The starting design was a 70-residue helical minibinder, modelled against a Fis family transcriptional regulator or possibly one domain of it.

Target sequence: MNRKRNGGRYASGKASAKATLLPPTLESVRSLSLRNHLALAALRAGSGNGHLLSDLIRVLYLAWYLREAGFGAVDHRLFTEAAEALERSAARATADDVWQVSPDDAGILERLLALHDEQLGSTPVGVMLGAQRRLLRFAGSDRKTPWQDAGP

Starting sequence: MEREEEFFFRLARGIRNPEARRIFERMIRRMFRSVRDEGFDPDDPRSRRRLGRLMLIAFLFYRLLLEQEQ

A model of the two together, with the target as the first chain:
């Protein structure tokens, strides 16, 4: 049986010691970026769903942990604004089964995706795996949103 | 708030691994029970923000469980 490769997957599982020191391949970066931008495009068009919204929510948290690890210079307010944009979209989805973001919120999320594209292109795989482990521990712990605790 | 909780139970139907689905459903019950125990007031913006943040965490956990199936 041929192994199927779905583009746009974040690194997971095991990587060789040498591979952990390098950023992801250009192909992987392009595939992840496309996946994330297509999710936003679908939500902008009103044709999103829970998978696509959850993709963007994962980007929000992962981008934060990568920033905390030193990758991506940006004001922390981007994360507050992006979280609020995604909260508005989640509220519409749960209340009205409407899967969309406003044009203003889409603009905020485009800035988040631009930051994350830079992170994908420059962050060693080992740092990416570490950020993913932090994200997994956070999700299982019911903690407060991490950027609110960061302070000014 | 019952509407939001029911929504996440519907979302859970998309989790194919039965063990992962049970874990997600347990987390959803715990999170929404905690909000009810704290006293949710839909007219209070602080209560609405707490619910919004909770929903993001639930979506994050959903995403992460789906990725572990692959």
């Amino acid at each position: 049986m041929n192994r199927k490769r779905n583009g746009g997957r974040y690194a997971s599982g095991k990587a060789s010691a040498k591979a952990t020191l390098l950023p992801p391949t250009l192909e992987s970066v392009r595939s992840l970026s496309l996946r994330n931008h297509l999710a936003l495009a679908a939500l902008r068009a009103g044709s999103g769903n829970g998978h696509l919204l959850s993709d963007l929510i994962r980007v929000l948290y992962l981008a934060w942990y990568l920033r905390e690890a030193g990758f991506g210079a940006v004001d922390h307010r981007l994360f507050t604004e992006a979280a609020e944009a995604l909260e508005r979209s989640a509220a519409r989805a749960t209340a009205d089964d409407v899967w969309q973001v406003s044009p203003d919120d889409a603009g905020i999320l485009e800035r988040l995706l631009a930051l994350h594209d830079e992170q994908l292109g420059s962050t060693p795989v080992g740092v990416m795996l570490g950020a993913q482990r932090r994200l997994l521990r956070f999700a299982g712990s019911d903690r407060k949103t991490p950027w609110q605790d960061a302070g000014p | 708030m019952e509407r939001e909780e029911e929504f996440f139970f519907r979302l859970a139907r998309g989790i194919r691994n039965p063990e992962a689905r049970r874990i997600f459903e347990r987390m959803i019950r715990r999170m929404f029970r905690s909000v009810r125990d704290e006293g949710f007031d839909p007219d209070d913006p602080r209560s609405r923000r707490r619910l919004g943040r909770l929903m993001l965490i639930a979506f994050l956990f959903y995403r992460l469980l789906l990725e572990q199936e692959q």

The binder's third helix lay along the target's helices, presenting Leu56, Phe59 and Leu60 to a largely hydrophobic surface, with Arg63 and Glu67 forming salt bridges farther along. Its first helix reached the target around Thr94 and Trp99. All structures and outcomes here were computed, and none was confirmed by experiment. Each round altered the incumbent, the best design up to that point.

## Round 1: positions 52, 55, 56 and 60

This round combined p.Gly52Gln, p.Met55Phe, p.Leu56Gln and p.Leu60Glu. Gly52 had grazed target Glu87, and Met55 had rested on Ala91 and Thr94. Leu56 had met target Ile57, Ala83, Leu86 and Glu87, while Leu60 had met Arg58, Tyr61, Leu135, Phe138 and Ala139.

With these changes, the complex was predicted to be far less stable. No reliable placement emerged. Putting polar groups into hydrophobic sites was a plausible cause, though no change was isolated.

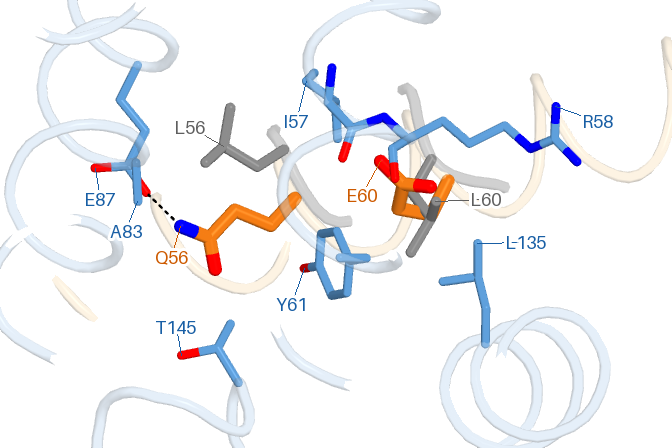
Binder changes p.Leu60Glu and p.Leu56Gln near target Ile57, Tyr61 and Leu135, with old side chains gray, new ones orange and target residues blue. The close-ups each come from a single predicted structure, whose polar contacts are dashed; the text goes by what most predictions agree on, which may be fewer bonds.

## Round 2: position 62

The change p.Tyr62Phe removed the hydroxyl from a residue hydrogen-bonded to target His51. The variant showed essentially unchanged predicted binding and was not kept. Phe62 still lay against His51, suggesting that the hydrogen bond added little.

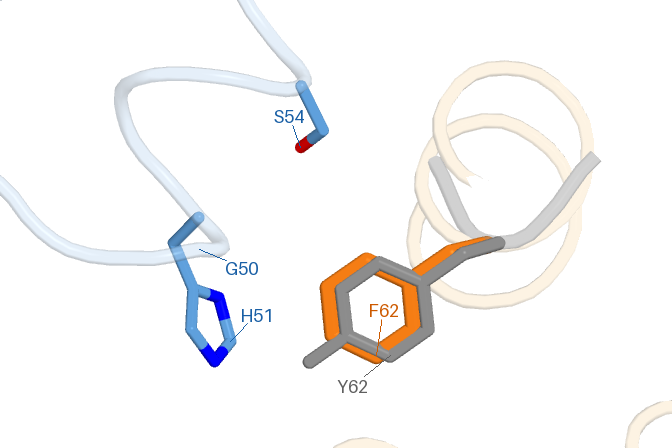
Binder p.Tyr62Phe beside target Gly50, His51 and Ser54.

## Round 3: position 63

Before p.Arg63Met, the arginine had touched target Ser54 and Arg58 and paired with Asp55, while sitting near the like charges of Arg35 and Arg58. The computed outcome against the incumbent was a loss.

Met63 kept the packing without the salt bridge or the repulsion, and contacts shifted around binder Leu56 and Phe59. Methionine may have fitted this polar patch poorly, but the contacts did not settle the cause.

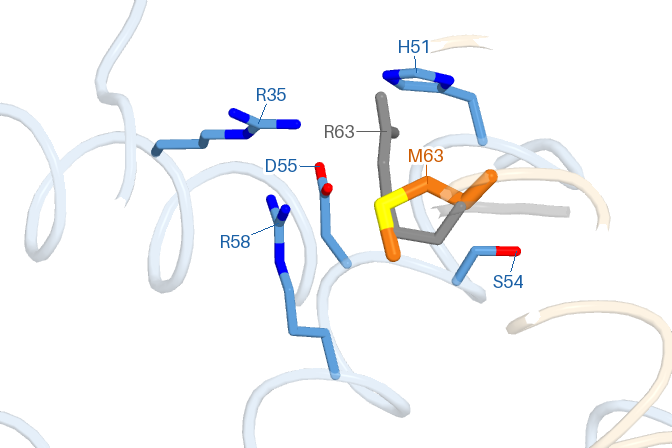
Binder p.Arg63Met near target Arg35, Ser54, Asp55 and Arg58.

## Round 4: position 60

The change p.Leu60Phe replaced the leucine nestled among target Arg58, Tyr61, Leu135, Phe138 and Ala139. Modelling suggested far poorer binding, and the binder found no dependable position. Since phenylalanine is also hydrophobic, the site probably could not accommodate a larger, rigid ring.

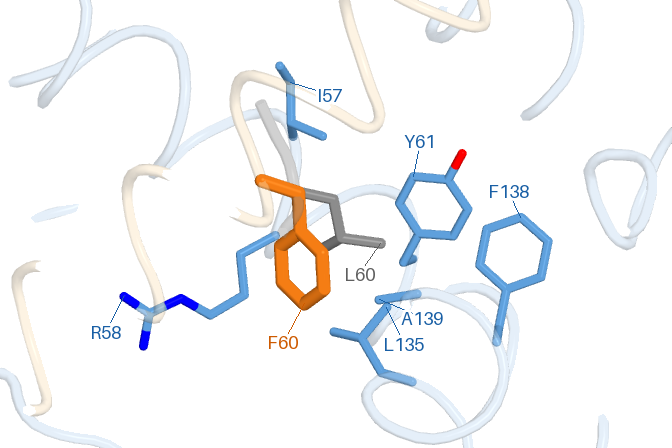
Binder p.Leu60Phe among target Arg58, Tyr61, Leu135 and Phe138.

## Round 5: position 7

In the first helix, p.Phe7Leu replaced a ring resting on target Thr94 and Trp99. The complex was predicted to be more stable, and this variant became the incumbent.

Leu7 touched only Trp99, while binder Glu4 now reached Thr94 and Tyr62 reached Ser54. Binder Met55 lost Thr94, and Phe61 lost Ala139. The smaller side chain may have let the helices settle more comfortably.

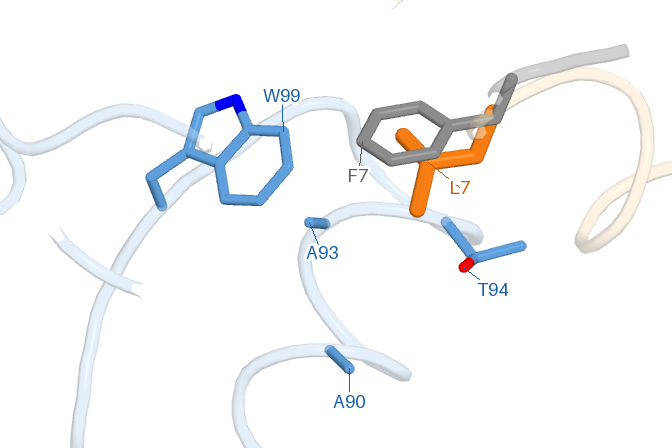
Binder p.Phe7Leu beside target Thr94 and Trp99.

## Round 6: position 56

The change p.Leu56Val shortened the residue lying against target Ile57, Ala83, Leu86 and Glu87. The variant showed poorer predicted binding. Val56 kept Ile57 and Glu87 but no longer reached Ala83 or Leu86, so it probably left the site underfilled. Valine also suits a helix less well than leucine.

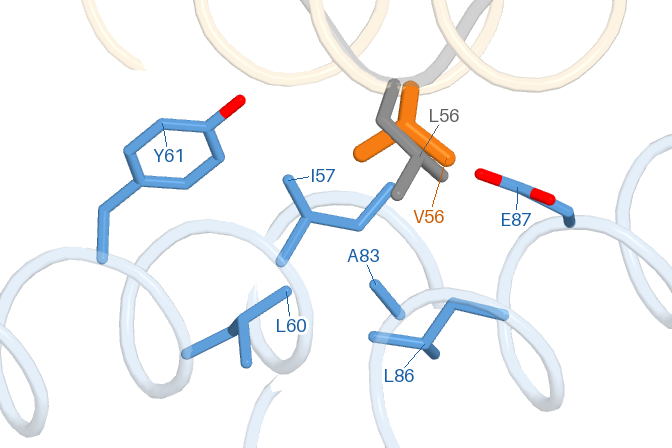
Binder p.Leu56Val among target Ile57, Ala83, Leu86 and Glu87.

## Round 7: positions 3, 56, 60 and 63

This round joined p.Arg3Met, p.Leu56His, p.Leu60Arg and p.Arg63Ala. Arg3 had only brushed target Thr94, the leucines had occupied their sites by Leu86 and Leu135, and Arg63 had paired with Asp55.

The predicted result was a large loss against the incumbent, with no trustworthy arrangement of the complex. As in round 1, polar replacements for both leucines were the likeliest cause, although the changes could not be separated.

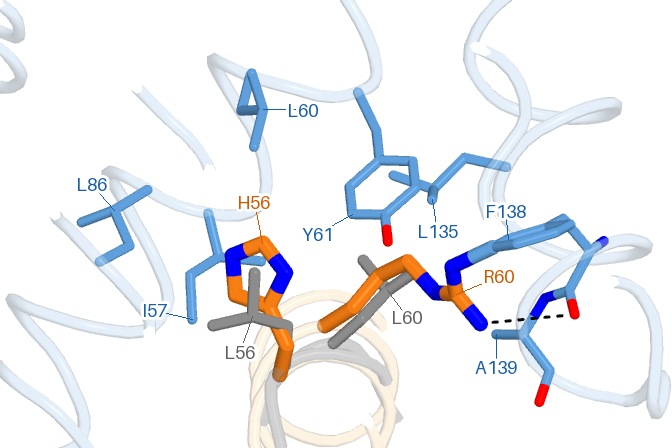
Binder p.Leu60Arg and p.Leu56His near target Ile57, Tyr61, Leu86 and Leu135.

## Round 8: positions 7, 53, 64 and 70

The changes were p.Leu7Ile, p.Arg53Lys, p.Leu64Tyr and p.Gln70Tyr. Leu7 had leaned on target Trp99, and Leu64 on Leu135 and Leu136. Arg53 had skimmed Glu87, Thr145 and Gln148, and Gln70 had skimmed Arg9.

Modelling pointed to far poorer binding and left the binder's placement uncertain. Isoleucine's branching near the backbone or the bulk of Tyr64 might have disturbed the fit, but no contacts were available to check either idea.

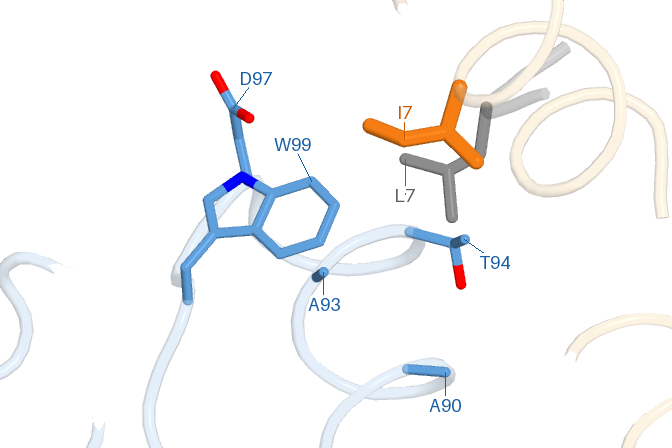
Binder p.Leu7Ile near target Ala93, Thr94 and Trp99.

## Round 9: position 3

The change p.Arg3Lys kept the positive charge on a residue that scarcely met target Thr94. The complex was expected to be about as stable as before, and the incumbent stayed. Lys3 made the same glancing contact, consistent with a peripheral position.

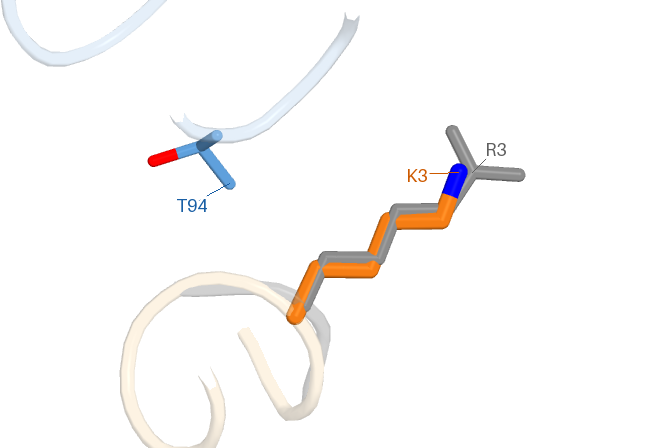
Binder p.Arg3Lys beside target Thr94.

## Round 10: positions 52, 57, 63 and 68

This round brought together p.Gly52Ala, p.Ile57Lys, p.Arg63Ala and p.Gln68Met. Gly52 had grazed target Glu87, and Ile57 had rested on Phe138 and Arg143. Arg63 had paired with Asp55 close to Arg35 and Arg58, while Gln68 had made no lasting contact. The variant showed better predicted binding and became the incumbent, carrying all four changes forward.

Lys57 hydrogen-bonded to the backbone of target Phe138, Ser141 and Arg143 and lay against Phe138 and Ala139. Its amine plausibly suited the carbonyls exposed where that target helix ended. Ala52 packed against Glu87 and may have steadied the binder's helix. Ala63 still touched Ser54 and Arg58, shedding both salt bridge and repulsion, and Met68 stayed clear of the target. No single change could be credited.

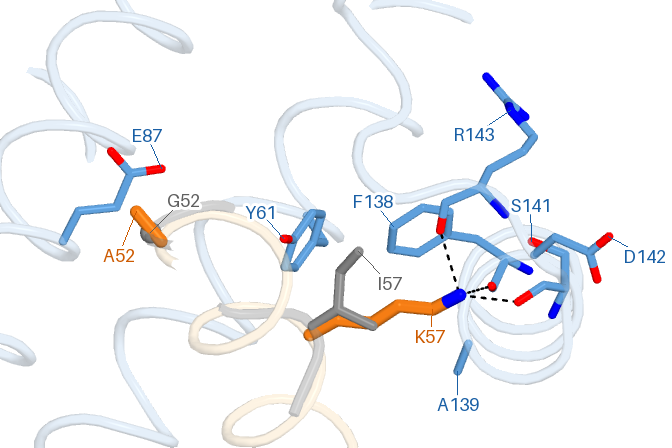
Binder p.Ile57Lys and p.Gly52Ala with target Glu87, Phe138, Ser141 and Arg143.

## Round 11: positions 4, 7, 52 and 56

The changes were p.Glu4Arg, p.Leu7Phe, p.Ala52Ile and p.Leu56Tyr. Glu4 had touched target Thr94, Leu7 had touched Trp99, Ala52 had touched Glu87, and Leu56 had filled its site by Ile57 and Leu86. Relative to the incumbent, the computed outcome was a large loss.

Arg4 hydrogen-bonded to target Thr94, Phe7 regained Thr94, and Ile52 stayed on Glu87. Tyr56 reached Tyr61 and hydrogen-bonded to the Ala83 backbone. However, binder Leu11 and Phe59 both lost Trp99. The larger side chains may have pushed the binder out of position despite their new contacts, and the round also undid the favorable change of round 5.

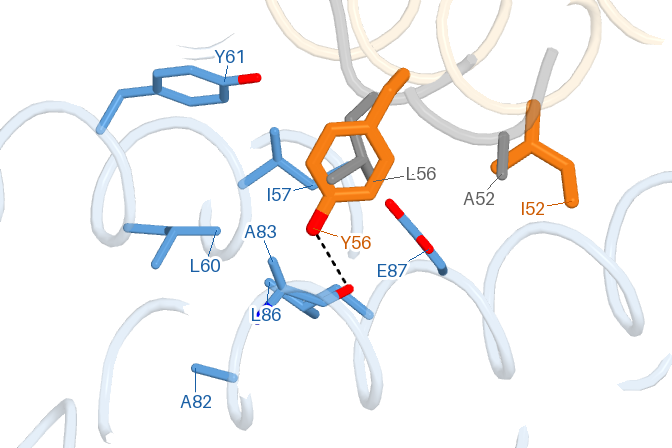
Binder p.Leu56Tyr and p.Ala52Ile near target Tyr61, Ala83, Leu86 and Glu87.

## Round 12: position 62

The change p.Tyr62Phe was tried on the current incumbent, where the tyrosine lay against target His51 without a hydrogen bond. Modelling suggested essentially unchanged binding, so tyrosine stayed. Phe62 kept the contact, again implying that the hydroxyl was dispensable.

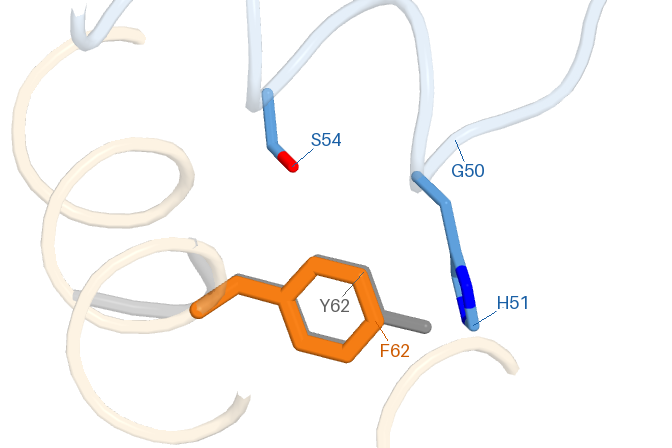
Binder p.Tyr62Phe next to target Gly50, His51 and Ser54.

## Round 13: position 67

The change p.Glu67Gln neutralized the binder's salt-bridge partner for target Arg58. The complex was predicted to be about as stable as before, and the change was not kept. Gln67 hydrogen-bonded to Arg58, so a neutral polar partner appeared sufficient.

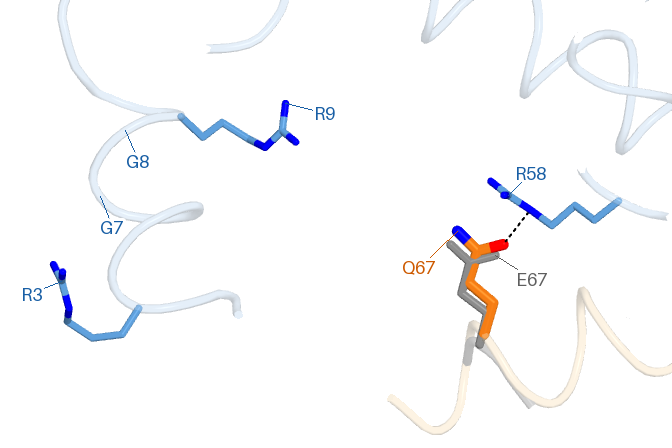
Binder p.Glu67Gln near target Gly8, Arg9 and Arg58.

## Round 14: positions 52, 55, 63 and 67

This round combined p.Ala52Ser, p.Met55Thr, p.Ala63Thr and p.Glu67Ser. Ala52 had met target Glu87, Met55 had met Ala90, Ala63 had met Ser54 and Arg58, and Glu67 had paired with Arg58. The variant showed poorer predicted binding.

Ser52 and Thr63 kept their contacts, and Thr63 added a hydrogen bond to Asp55. Thr55 hardly reached Ala90, however, and Ser67 lost Arg58. Those shortened side chains may have mattered, as may the weaker helix preference of serine and threonine.

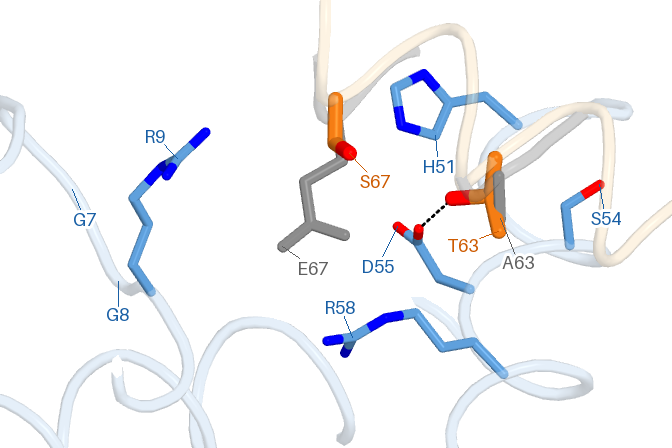
Binder p.Ala63Thr and p.Glu67Ser near target Ser54, Asp55 and Arg58.

## Round 15: positions 11, 57, 60 and 70

The changes were p.Leu11Asp, p.Lys57Arg, p.Leu60Phe and p.Gln70Leu. Leu11 had rested on target Trp99, Lys57 had bonded to the backbone around Ser141, and Leu60 had sat among Tyr61, Leu135 and Phe138. Gln70 had brushed Asn2 and Arg35.

The predicted outcome was a large loss against the incumbent, and no credible complex formed. Round 4 suggested that p.Leu60Phe alone could account for this, though a charge beside Trp99 may have contributed.

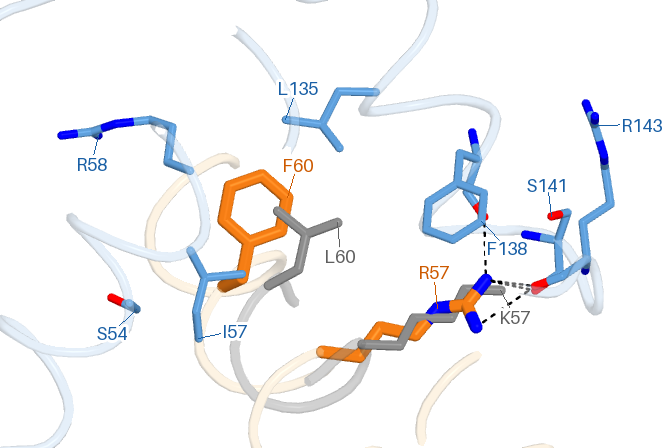
Binder p.Lys57Arg and p.Leu60Phe near target Leu135, Phe138, Ser141 and Arg143.

## Round 16: position 27

In the second helix, p.Met27Arg replaced a residue with no persistent target contact. Modelling indicated about the same binding, and methionine stayed. Arg27 hydrogen-bonded to the backbone of target Ala139 and Ser141 and touched Gly140. These bonds may have only repaid the cost of immobilizing a flexible, hydrated side chain.

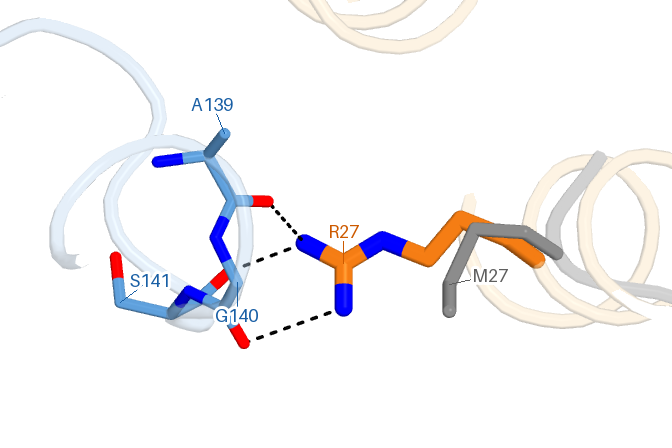
Binder p.Met27Arg beside target Ala139, Gly140 and Ser141.

## Round 17: position 52

The change p.Ala52Tyr enlarged the residue lying against target Glu87. The complex was expected to be about as stable as before, so alanine stayed. Tyr52 spread onto Ala90 and Ala91 as well, suggesting an open edge that had room for a ring but gained little from it.

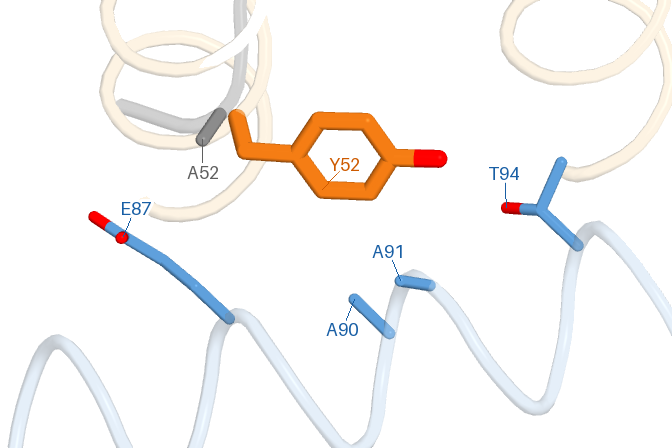
Binder p.Ala52Tyr near target Glu87, Ala90 and Ala91.

## What the predictions favored

The best design overall came from round 10 and carried p.Phe7Leu, p.Gly52Ala, p.Ile57Lys, p.Arg63Ala and p.Gln68Met. Its predicted binding was far better than that of the start, and its interface was modelled with confidence.

Final sequence: MEREEELFFRLARGIRNPEARRIFERMIRRMFRSVRDEGFDPDDPRSRRRLARLMLKAFLFYALLLEMEQ

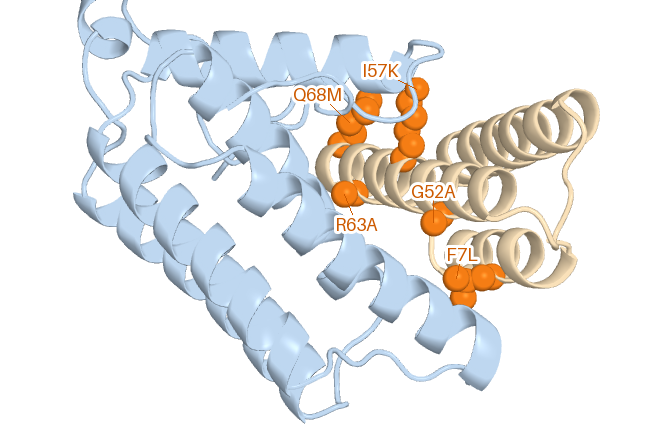
The whole final complex, with the target pale blue, the binder pale orange and side chains differing from the start as orange spheres.

The predictions favored leucine at binder positions 56 and 60, facing the target's Ile57–Leu86 and Tyr61–Leu135–Phe138 sites. Between them, Phe59 spanned target Leu53, Ile57, Ala90 and Trp99, though it was never varied. At position 7, leucine was preferred to phenylalanine and joined Leu11 against Trp99. Met55 and Leu64 added hydrophobic contacts with target Ala90 and Leu136, but were changed only in combinations.

Around this core, the predictions favored Lys57 against the target backbone near Ser141, with alanines at 52 and 63, though only as part of a group. Position 67 accepted glutamate or glutamine opposite target Arg58, and position 62 accepted tyrosine or phenylalanine against His51. Extra contacts from positions 27 and 52 brought no clear predicted gain.

The substitutions to avoid, by these predictions, were valine at 56, phenylalanine at 60 and methionine at 63. Polar or charged residues at 56 and 60, and tyrosine at 56, appeared only in combinations predicted to bind far worse.